Interviewer: The surface this nanobody covers is mostly loops, rich in proline, with an exposed phenylalanine and a tryptophan from a strand. It belongs to a YbhB/YbcL family Raf kinase inhibitor-like protein.

The target sequence is: MRRLVLVSAGLLSVLVAQGAEMDLNSQAFRPGGMIPAKYTCDGADISPPLTLPDPPAGTKSFALIMDDPDAPVGTWVHWVIWNIPATTRALEENIPKTASLPNGARQGTNDFKRIGYGGPCPPSGTHRYFFKLYALDTTLNLPPETTKSVLEDTMRGHILVQADLIGKYTR

The starting nanobody is: QVQLQESGGGLVQPGGSLRLSCAASGSISDLSVVGWYRQAPGKQREPVAISLSAGTLRYAEPVKGRFTISRDNAQNKVYLQMNSLKPEDTAVYYCWLFRLPTMRHSWGQGTQVTVSS

This is the structural model for those sequences.
Amino acid sequence: MRRLVLVSAGLLSVLVAQGAEMDLNSQAFRPGGMIPAKYTCDGADISPPLTLPDPPAGTKSFALIMDDPDAPVGTWVHWVIWNIPATTRALEENIPKTASLPNGARQGTNDFKRIGYGGPCPPSGTHRYFFKLYALDTTLNLPPETTKSVLEDTMRGHILVQADLIGKYTR
Amino acid sequence: QVQLQESGGGLVQPGGSLRLSCAASGSISDLSVVGWYRQAPGKQREPVAISLSAGTLRYAEPVKGRFTISRDNAQNKVYLQMNSLKPEDTAVYYCWLFRLPTMRHSWGQGTQVTVSS
Repeated sequence: MRRLVLVSAGLLSVLVAQGAEMDLNSQAFRPGGMIPAKYTCDGADISPPLTLPDPPAGTKSFALIMDDPDAPVGTWVHWVIWNIPATTRALEENIPKTASLPNGARQGTNDFKRIGYGGPCPPSGTHRYFFKLYALDTTLNLPPETTKSVLEDTMRGHILVQADLIGKYTR
Repeated sequence: QVQLQESGGGLVQPGGSLRLSCAASGSISDLSVVGWYRQAPGKQREPVAISLSAGTLRYAEPVKGRFTISRDNAQNKVYLQMNSLKPEDTAVYYCWLFRLPTMRHSWGQGTQVTVSS
């Protein structure tokens, strides 16, 4: 009658794959954690701070799409932004809600029918919010009314690597 | 603040029909998202039928082909036509309005629908 609780700690081999090429993080919440109300419709409704990784060689720009697949209508698009300079390592909180940013980045139209960031605003329950960062081998020439679908179509064939950050919010 | 009031609930036999109405106290614009949620005993409130701008409609799988949402923005009304009702459709039905670009949610008080022999 012998059993070993020992099976040791071998728990981490999977974590290596997660960070293999590119990681996106925020100082405001942990991956899979709750997004503070400050960044939602229950607060100031401003974009959270994001820490951008070193991209792979050949990266000319970043693009980012934030969306909610748990919305009652299907995926709800919260943020569309592209032409973030490849040298960018942080997006400070409260990115202006304008089509053009001082660093040369551009913002498109979200599903709230506004340009720039629109925060979590679920009707009820807990929703997941995906911040999807793309390292691109080009810059993009797109108009200010650009939506998620137009950005995705234009990025096709130019994506070097993608990183996801997931936050949650409950109402 | 927009107030919502549901009506048209009641008791109906399996296979029957009901039409729910929702009256809004203020304007329902073309940008607004409107819909119906339901909550069965012991369950979480769930979406049933949603009308987005530009006529896009979404239905929960259990109600597809049986339920039809419609809206009359001029009259500030939202409707749910429920056909071929089943006992599992028994719930309190809530009208829901999401106003854009302000991101404001409004809920009705609910109307009971009971499908029973």

How should we read the comparisons?

Designer: All structures and outcomes here are computer predictions, not measurements. Each step is compared with the parent sequence, meaning the best design so far. Numbering runs sequentially along each chain, without an antibody scheme.

Interviewer: What happens with R58K/L100Y?

Designer: The binder's Arg58, in CDR2, rests on target Val73, and its Leu100, in CDR3, on target Trp76 and Phe112. The modelled interface deteriorates sharply, and no reliable pose emerges. Tyrosine may be too bulky there, but either swap could be responsible.

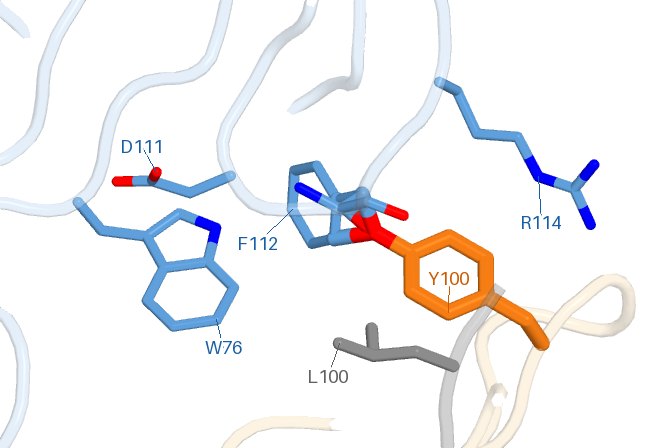
L100Y near target Trp76, Asp111, Phe112 and Arg114, with the old side chain gray, the new one orange and target residues blue. These views use one predicted model apiece and draw its polar contacts as dashes; the text follows the consensus of the predictions, so the two can differ.

Interviewer: And F98I?

Designer: Phe98 in CDR3 also lies against target Trp76 and Phe112. This variant ranks far worse and cannot be placed with confidence. Isoleucine is just as oily, so the site probably needs the reach or flat face of the ring.

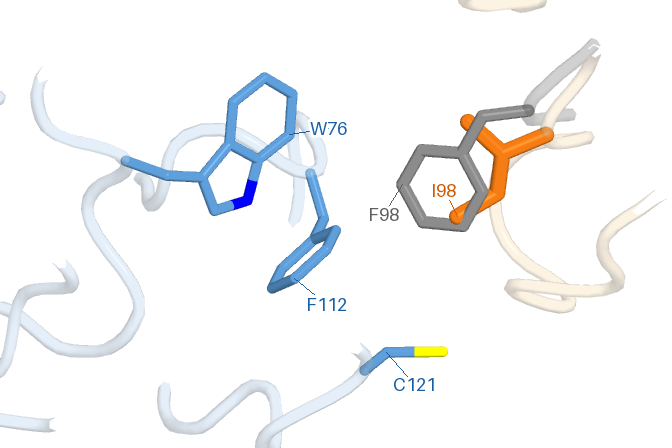
F98I beside target Trp76, Phe112 and Cys121.

Interviewer: What about I50V/L100F?

Designer: Ile50 in CDR2 covers target Pro72 and Val73, while Leu100 meets the target's aromatic pair, Trp76 and Phe112. The design ranks much worse. Both replacements keep those partners, and binder His105 even adds target Pro122, so the contacts don't explain the drop.

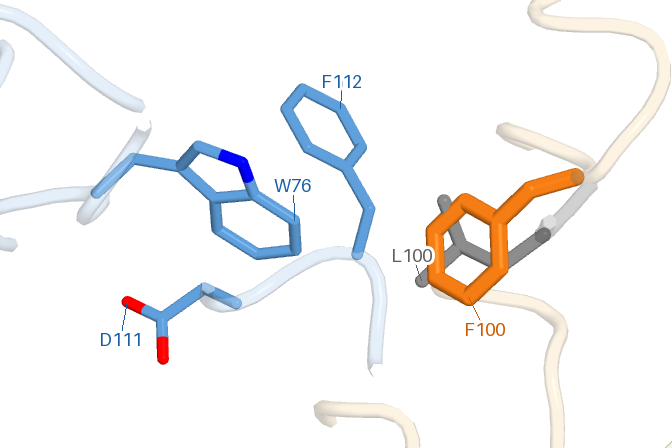
L100F with target Trp76, Asp111 and Phe112.

Interviewer: What does L57G do?

Designer: Leu57 in CDR2 has no lasting contact with the target. The ranking is essentially unchanged, and the parent sequence stays. Glycine touches nothing either, which suggests this side chain matters little to the interface.

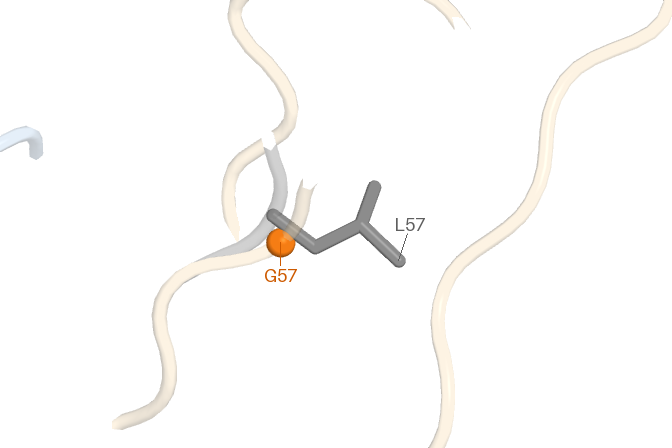
L57G, with no target residue near enough to draw.

Interviewer: How does F98L/H105R fare?

Designer: Phe98 sits on the aromatic pair. His105 in CDR3 leans on target Pro123 and hydrogen-bonds to target Arg171 and the Cys121 backbone. The modelled interface deteriorates badly, leaving no trustworthy pose. Losing the phenyl ring may suffice, though placing arginine near Arg171 could add repulsion.

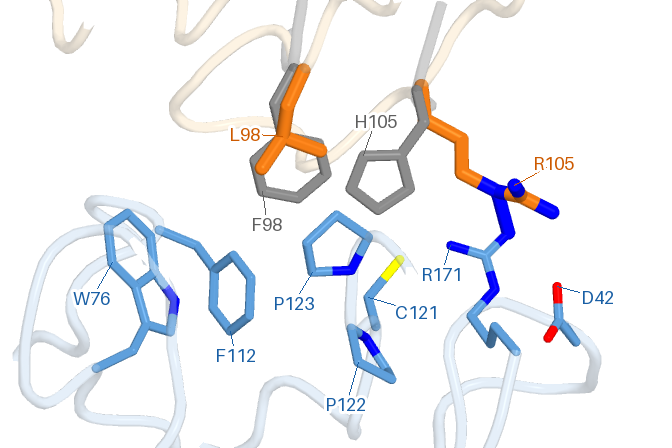
F98L/H105R among target Trp76, Phe112, Cys121, Pro123 and Arg171.

Interviewer: And R58M?

Designer: Arg58 lies against target Val73, and replacing it ranks worse. Methionine still reaches Val73, but binder Val33 in CDR1 loses target Trp76. Arginine's polar tip may help seat the nanobody in a way that packing alone cannot.

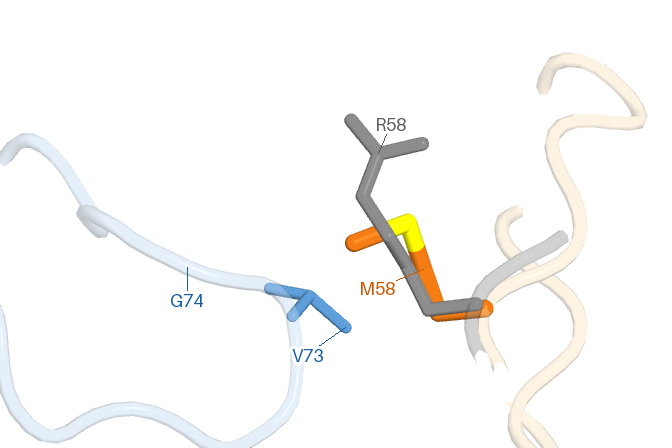
R58M next to target Val73 and Gly74.

Interviewer: What comes of S53N?

Designer: Ser53 in CDR2 only grazes target Lys113. The modelled interface improves, and this becomes the parent sequence. Asparagine makes no persistent target contact, so the gain has no evident explanation at the interface.

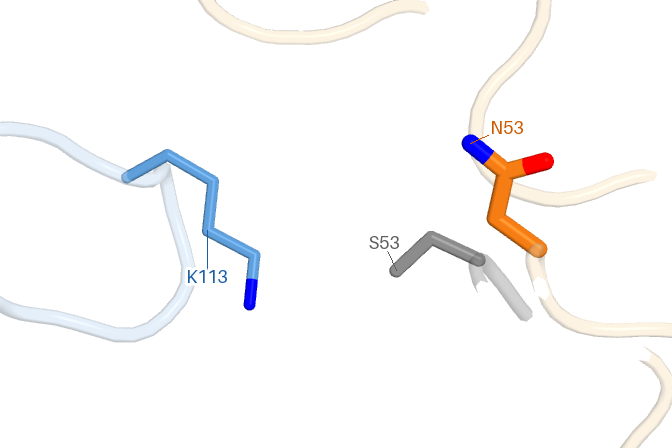
S53N near target Lys113.

Interviewer: What about I50W/L52D/F98I/P101L?

Designer: In CDR2, Ile50 now touches target Pro72 and Leu52 touches Val73. In CDR3, Phe98 meets the aromatic pair and Pro101 meets target Arg114. The combination ranks far worse, with no dependable pose. F98I is damaging by itself, so we learn little about the other swaps.

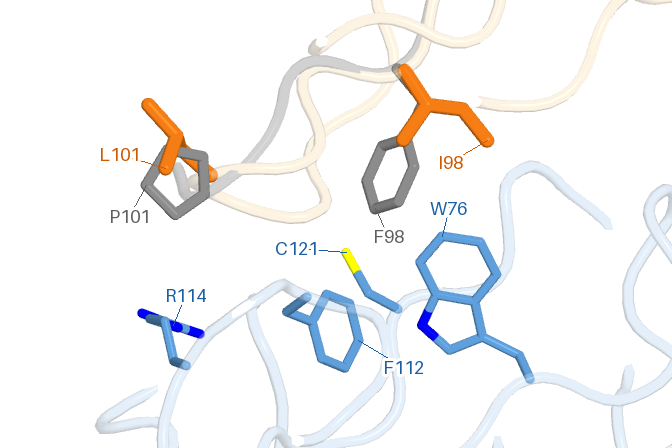
F98I/P101L overlaid on the parent's pose, with target Trp76, Phe112, Arg114 and Cys121.

Interviewer: How about I50L/L52V/R58H/W96F?

Designer: Ile50 and the CDR3 residue Trp96 share target Pro72, and Trp96 also contacts Pro123. Leu52 and Arg58 rest on target Val73, with Arg58 now hydrogen-bonding to its backbone. The modelled interface deteriorates severely, and placement becomes uncertain. These are mostly mild substitutions, but together they may loosen the fit around Pro72 and Val73.

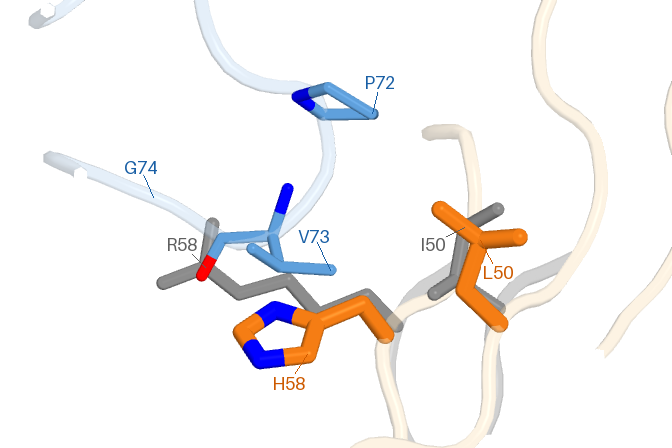
I50L/R58H by target Pro72, Val73 and Gly74.

Interviewer: And I50R/L52I/F98E/P101A?

Designer: The original residues contact target Pro72, Val73, the aromatic pair and Arg114, respectively. This ranks far below the parent sequence, and no convincing pose forms. Putting charges at 50 and 98 against nonpolar surface is probably costly, though no swap can be singled out.

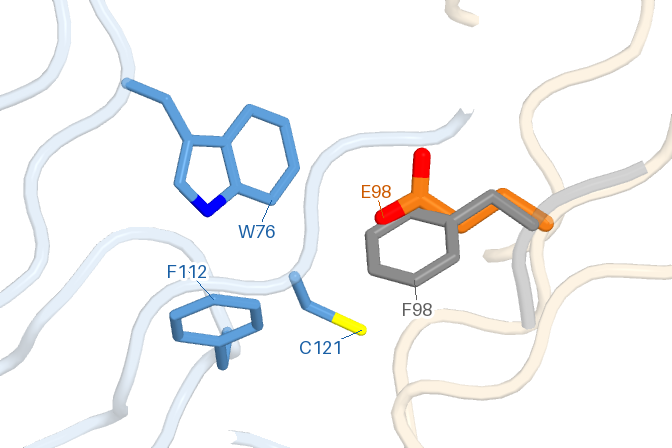
F98E overlaid on the parent's pose, with target Trp76, Phe112 and Cys121.

Interviewer: What does H105F give?

Designer: His105 packs against target Pro123 while hydrogen-bonding to Arg171 and the Cys121 backbone. With phenylalanine, the design ranks much worse and has no reliable placement. A phenyl ring lacks histidine's nitrogens, so the missing hydrogen bonds are the likely cause, perhaps along with its extra bulk.

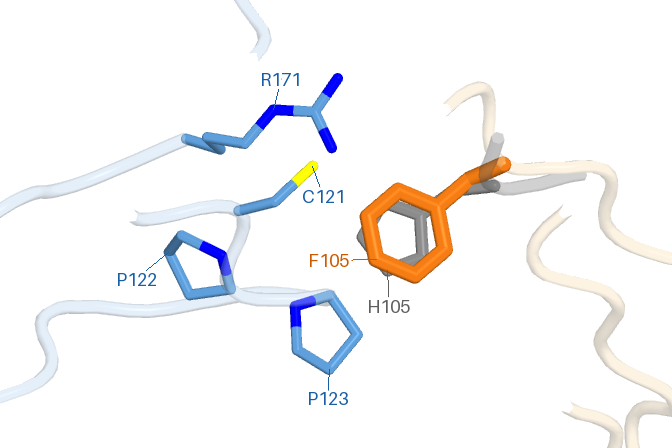
H105F facing target Cys121, Pro122, Pro123 and Arg171.

Interviewer: What happens with L100E/P101E?

Designer: Leu100 covers the aromatic pair, and Pro101 lies on target Arg114. The modelled interface deteriorates steeply, without a credible pose. Glutamate could in principle pair with Arg114, but these swaps give up both leucine's oily surface and proline's rigidity, and either loss might matter.

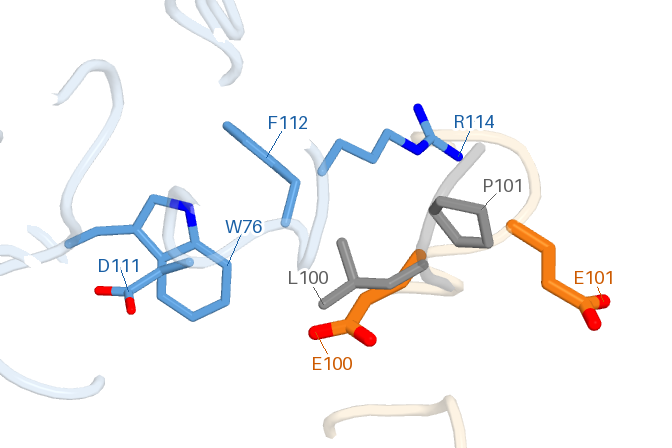
L100E/P101E near target Trp76, Asp111, Phe112 and Arg114.

Interviewer: And F98Y/L100Y?

Designer: Both binder residues press on target Trp76 and Phe112. The double tyrosine ranks far worse, and its pose is unresolved. The pocket may lack room for larger, hydroxyl-bearing side chains, although the two effects cannot be separated.

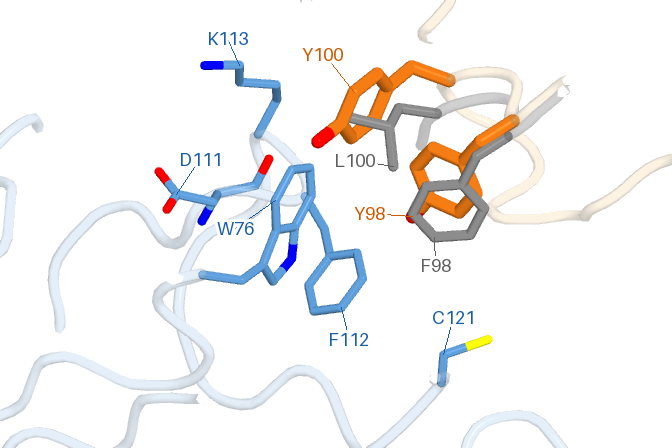
F98Y/L100Y overlaid on the parent's pose, with target Trp76, Asp111, Phe112, Lys113 and Cys121.

Interviewer: How does G55D/M103R compare?

Designer: Gly55 in CDR2 has no regular partner, while Met103 in CDR3 touches target Cys41, Phe112, Arg114 and Cys121. The pair ranks worse. Asp55 stays unengaged. Arg103 keeps Cys41 and Phe112, forms a salt bridge with target Asp45 and hydrogen-bonds to the Gly119 backbone, but loses Arg114 and Cys121. The new bonds may not repay the lost packing, or the CDR2 loop may need glycine's flexibility.

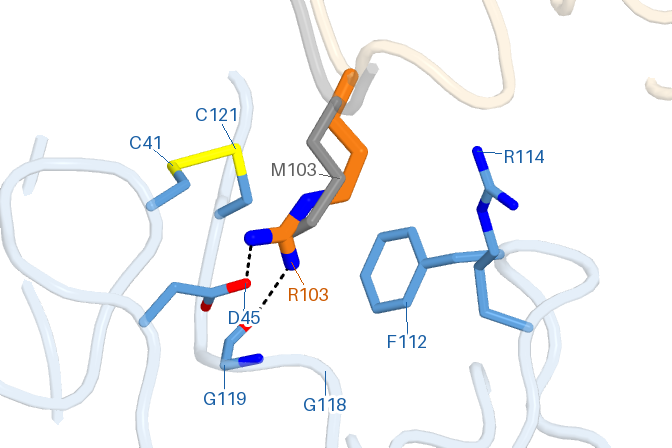
M103R among target Cys41, Asp45, Phe112, Arg114, Gly119 and Cys121.

Interviewer: What about L52P/N53D?

Designer: Leu52 rests on target Val73, and Asn53 has no consistent contact. Here the modelled interface improves, so both swaps enter the parent sequence. Pro52 keeps Val73, and Asp53 forms a salt bridge with target Lys113. Binder Leu100 also reaches Lys113, and Arg58 hydrogen-bonds to the target's Pro72 backbone, while framework Pro47 loses Pro72. The charge pairing plausibly helps, and proline may steady the loop, but the credit is shared.

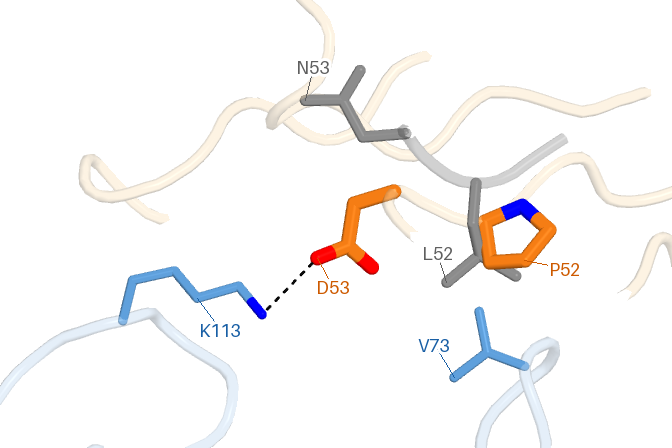
L52P/N53D with target Val73 and Lys113.

Interviewer: And S29T/A54E/R99D/M103L?

Designer: Ser29 in CDR1, Ala54 in CDR2 and Arg99 in CDR3 have no stable target contacts. Met103 currently touches target Asp45, Phe112 and Cys121. This set ranks better and is carried forward.

Glu54 joins the salt bridging to target Lys113, Leu103 settles on Phe112 and Arg114, and Thr29 and Asp99 remain unengaged. Binder Leu100 gains a backbone hydrogen bond to Arg114, and His105 adds Pro122. Meanwhile Arg58 loses its bond to Pro72, Phe98 leaves Trp76, and Pro101 stops packing against Arg114. A more negative binder probably suits the positive Lys113 and Arg114, though no swap is isolated.

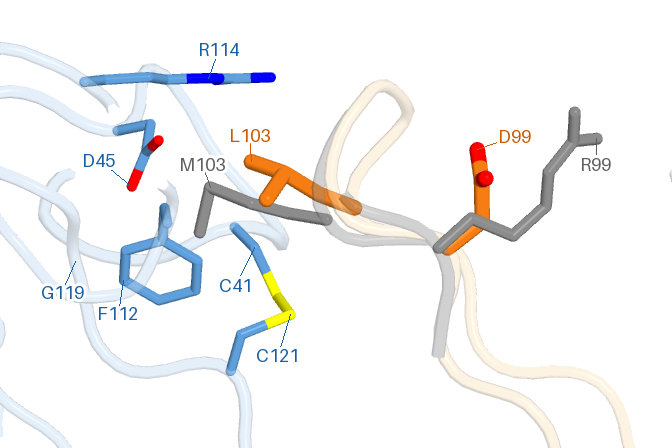
R99D/M103L near target Cys41, Asp45, Phe112, Arg114 and Cys121.

Interviewer: Which design is best overall?

Designer: That one, carrying S29T/L52P/S53D/A54E/R99D/M103L relative to the start. It ranks far better than the starting nanobody, and its interface is confidently predicted, though real binding is unknown.

Its sequence is: QVQLQESGGGLVQPGGSLRLSCAASGSITDLSVVGWYRQAPGKQREPVAISPDEGTLRYAEPVKGRFTISRDNAQNKVYLQMNSLKPEDTAVYYCWLFDLPTLRHSWGQGTQVTVSS

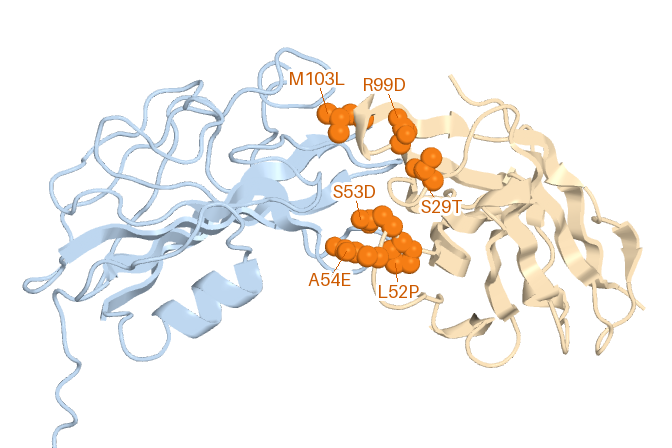
The whole final complex, with the target pale blue, the binder pale orange and side chains that differ from the start as orange spheres.

Interviewer: So what does this target want from a binder?

Designer: The predictions favor a closely fitted nonpolar core with polar partners around it. Binder Phe98, Leu100 and Leu103 cover target Phe112, and Val33 and Leu100 cover Trp76. Ile50 and Trp96 meet target Pro72, while Trp96 and the framework's Tyr37 and Trp107 meet Pro123.

Around that core, they favor histidine at binder position 105 for hydrogen bonds to target Arg171 and the Cys121 backbone, and arginine at 58 for Val73 and its backbone. Acidic side chains at 53 and 54 suit target Lys113, and the backbone at 100 and 101 bonds to Arg114.

The clearest changes to avoid are isoleucine at 98, phenylalanine at 105 and methionine at 58, each unfavorable alone. Rings at 100, and charges at 50, 98, 100, 101 or 103, appear only in combinations that rank worse, so those warnings are less certain. On balance, the predictions favor preserving the shapes in the core and matching the target's charge at the rim.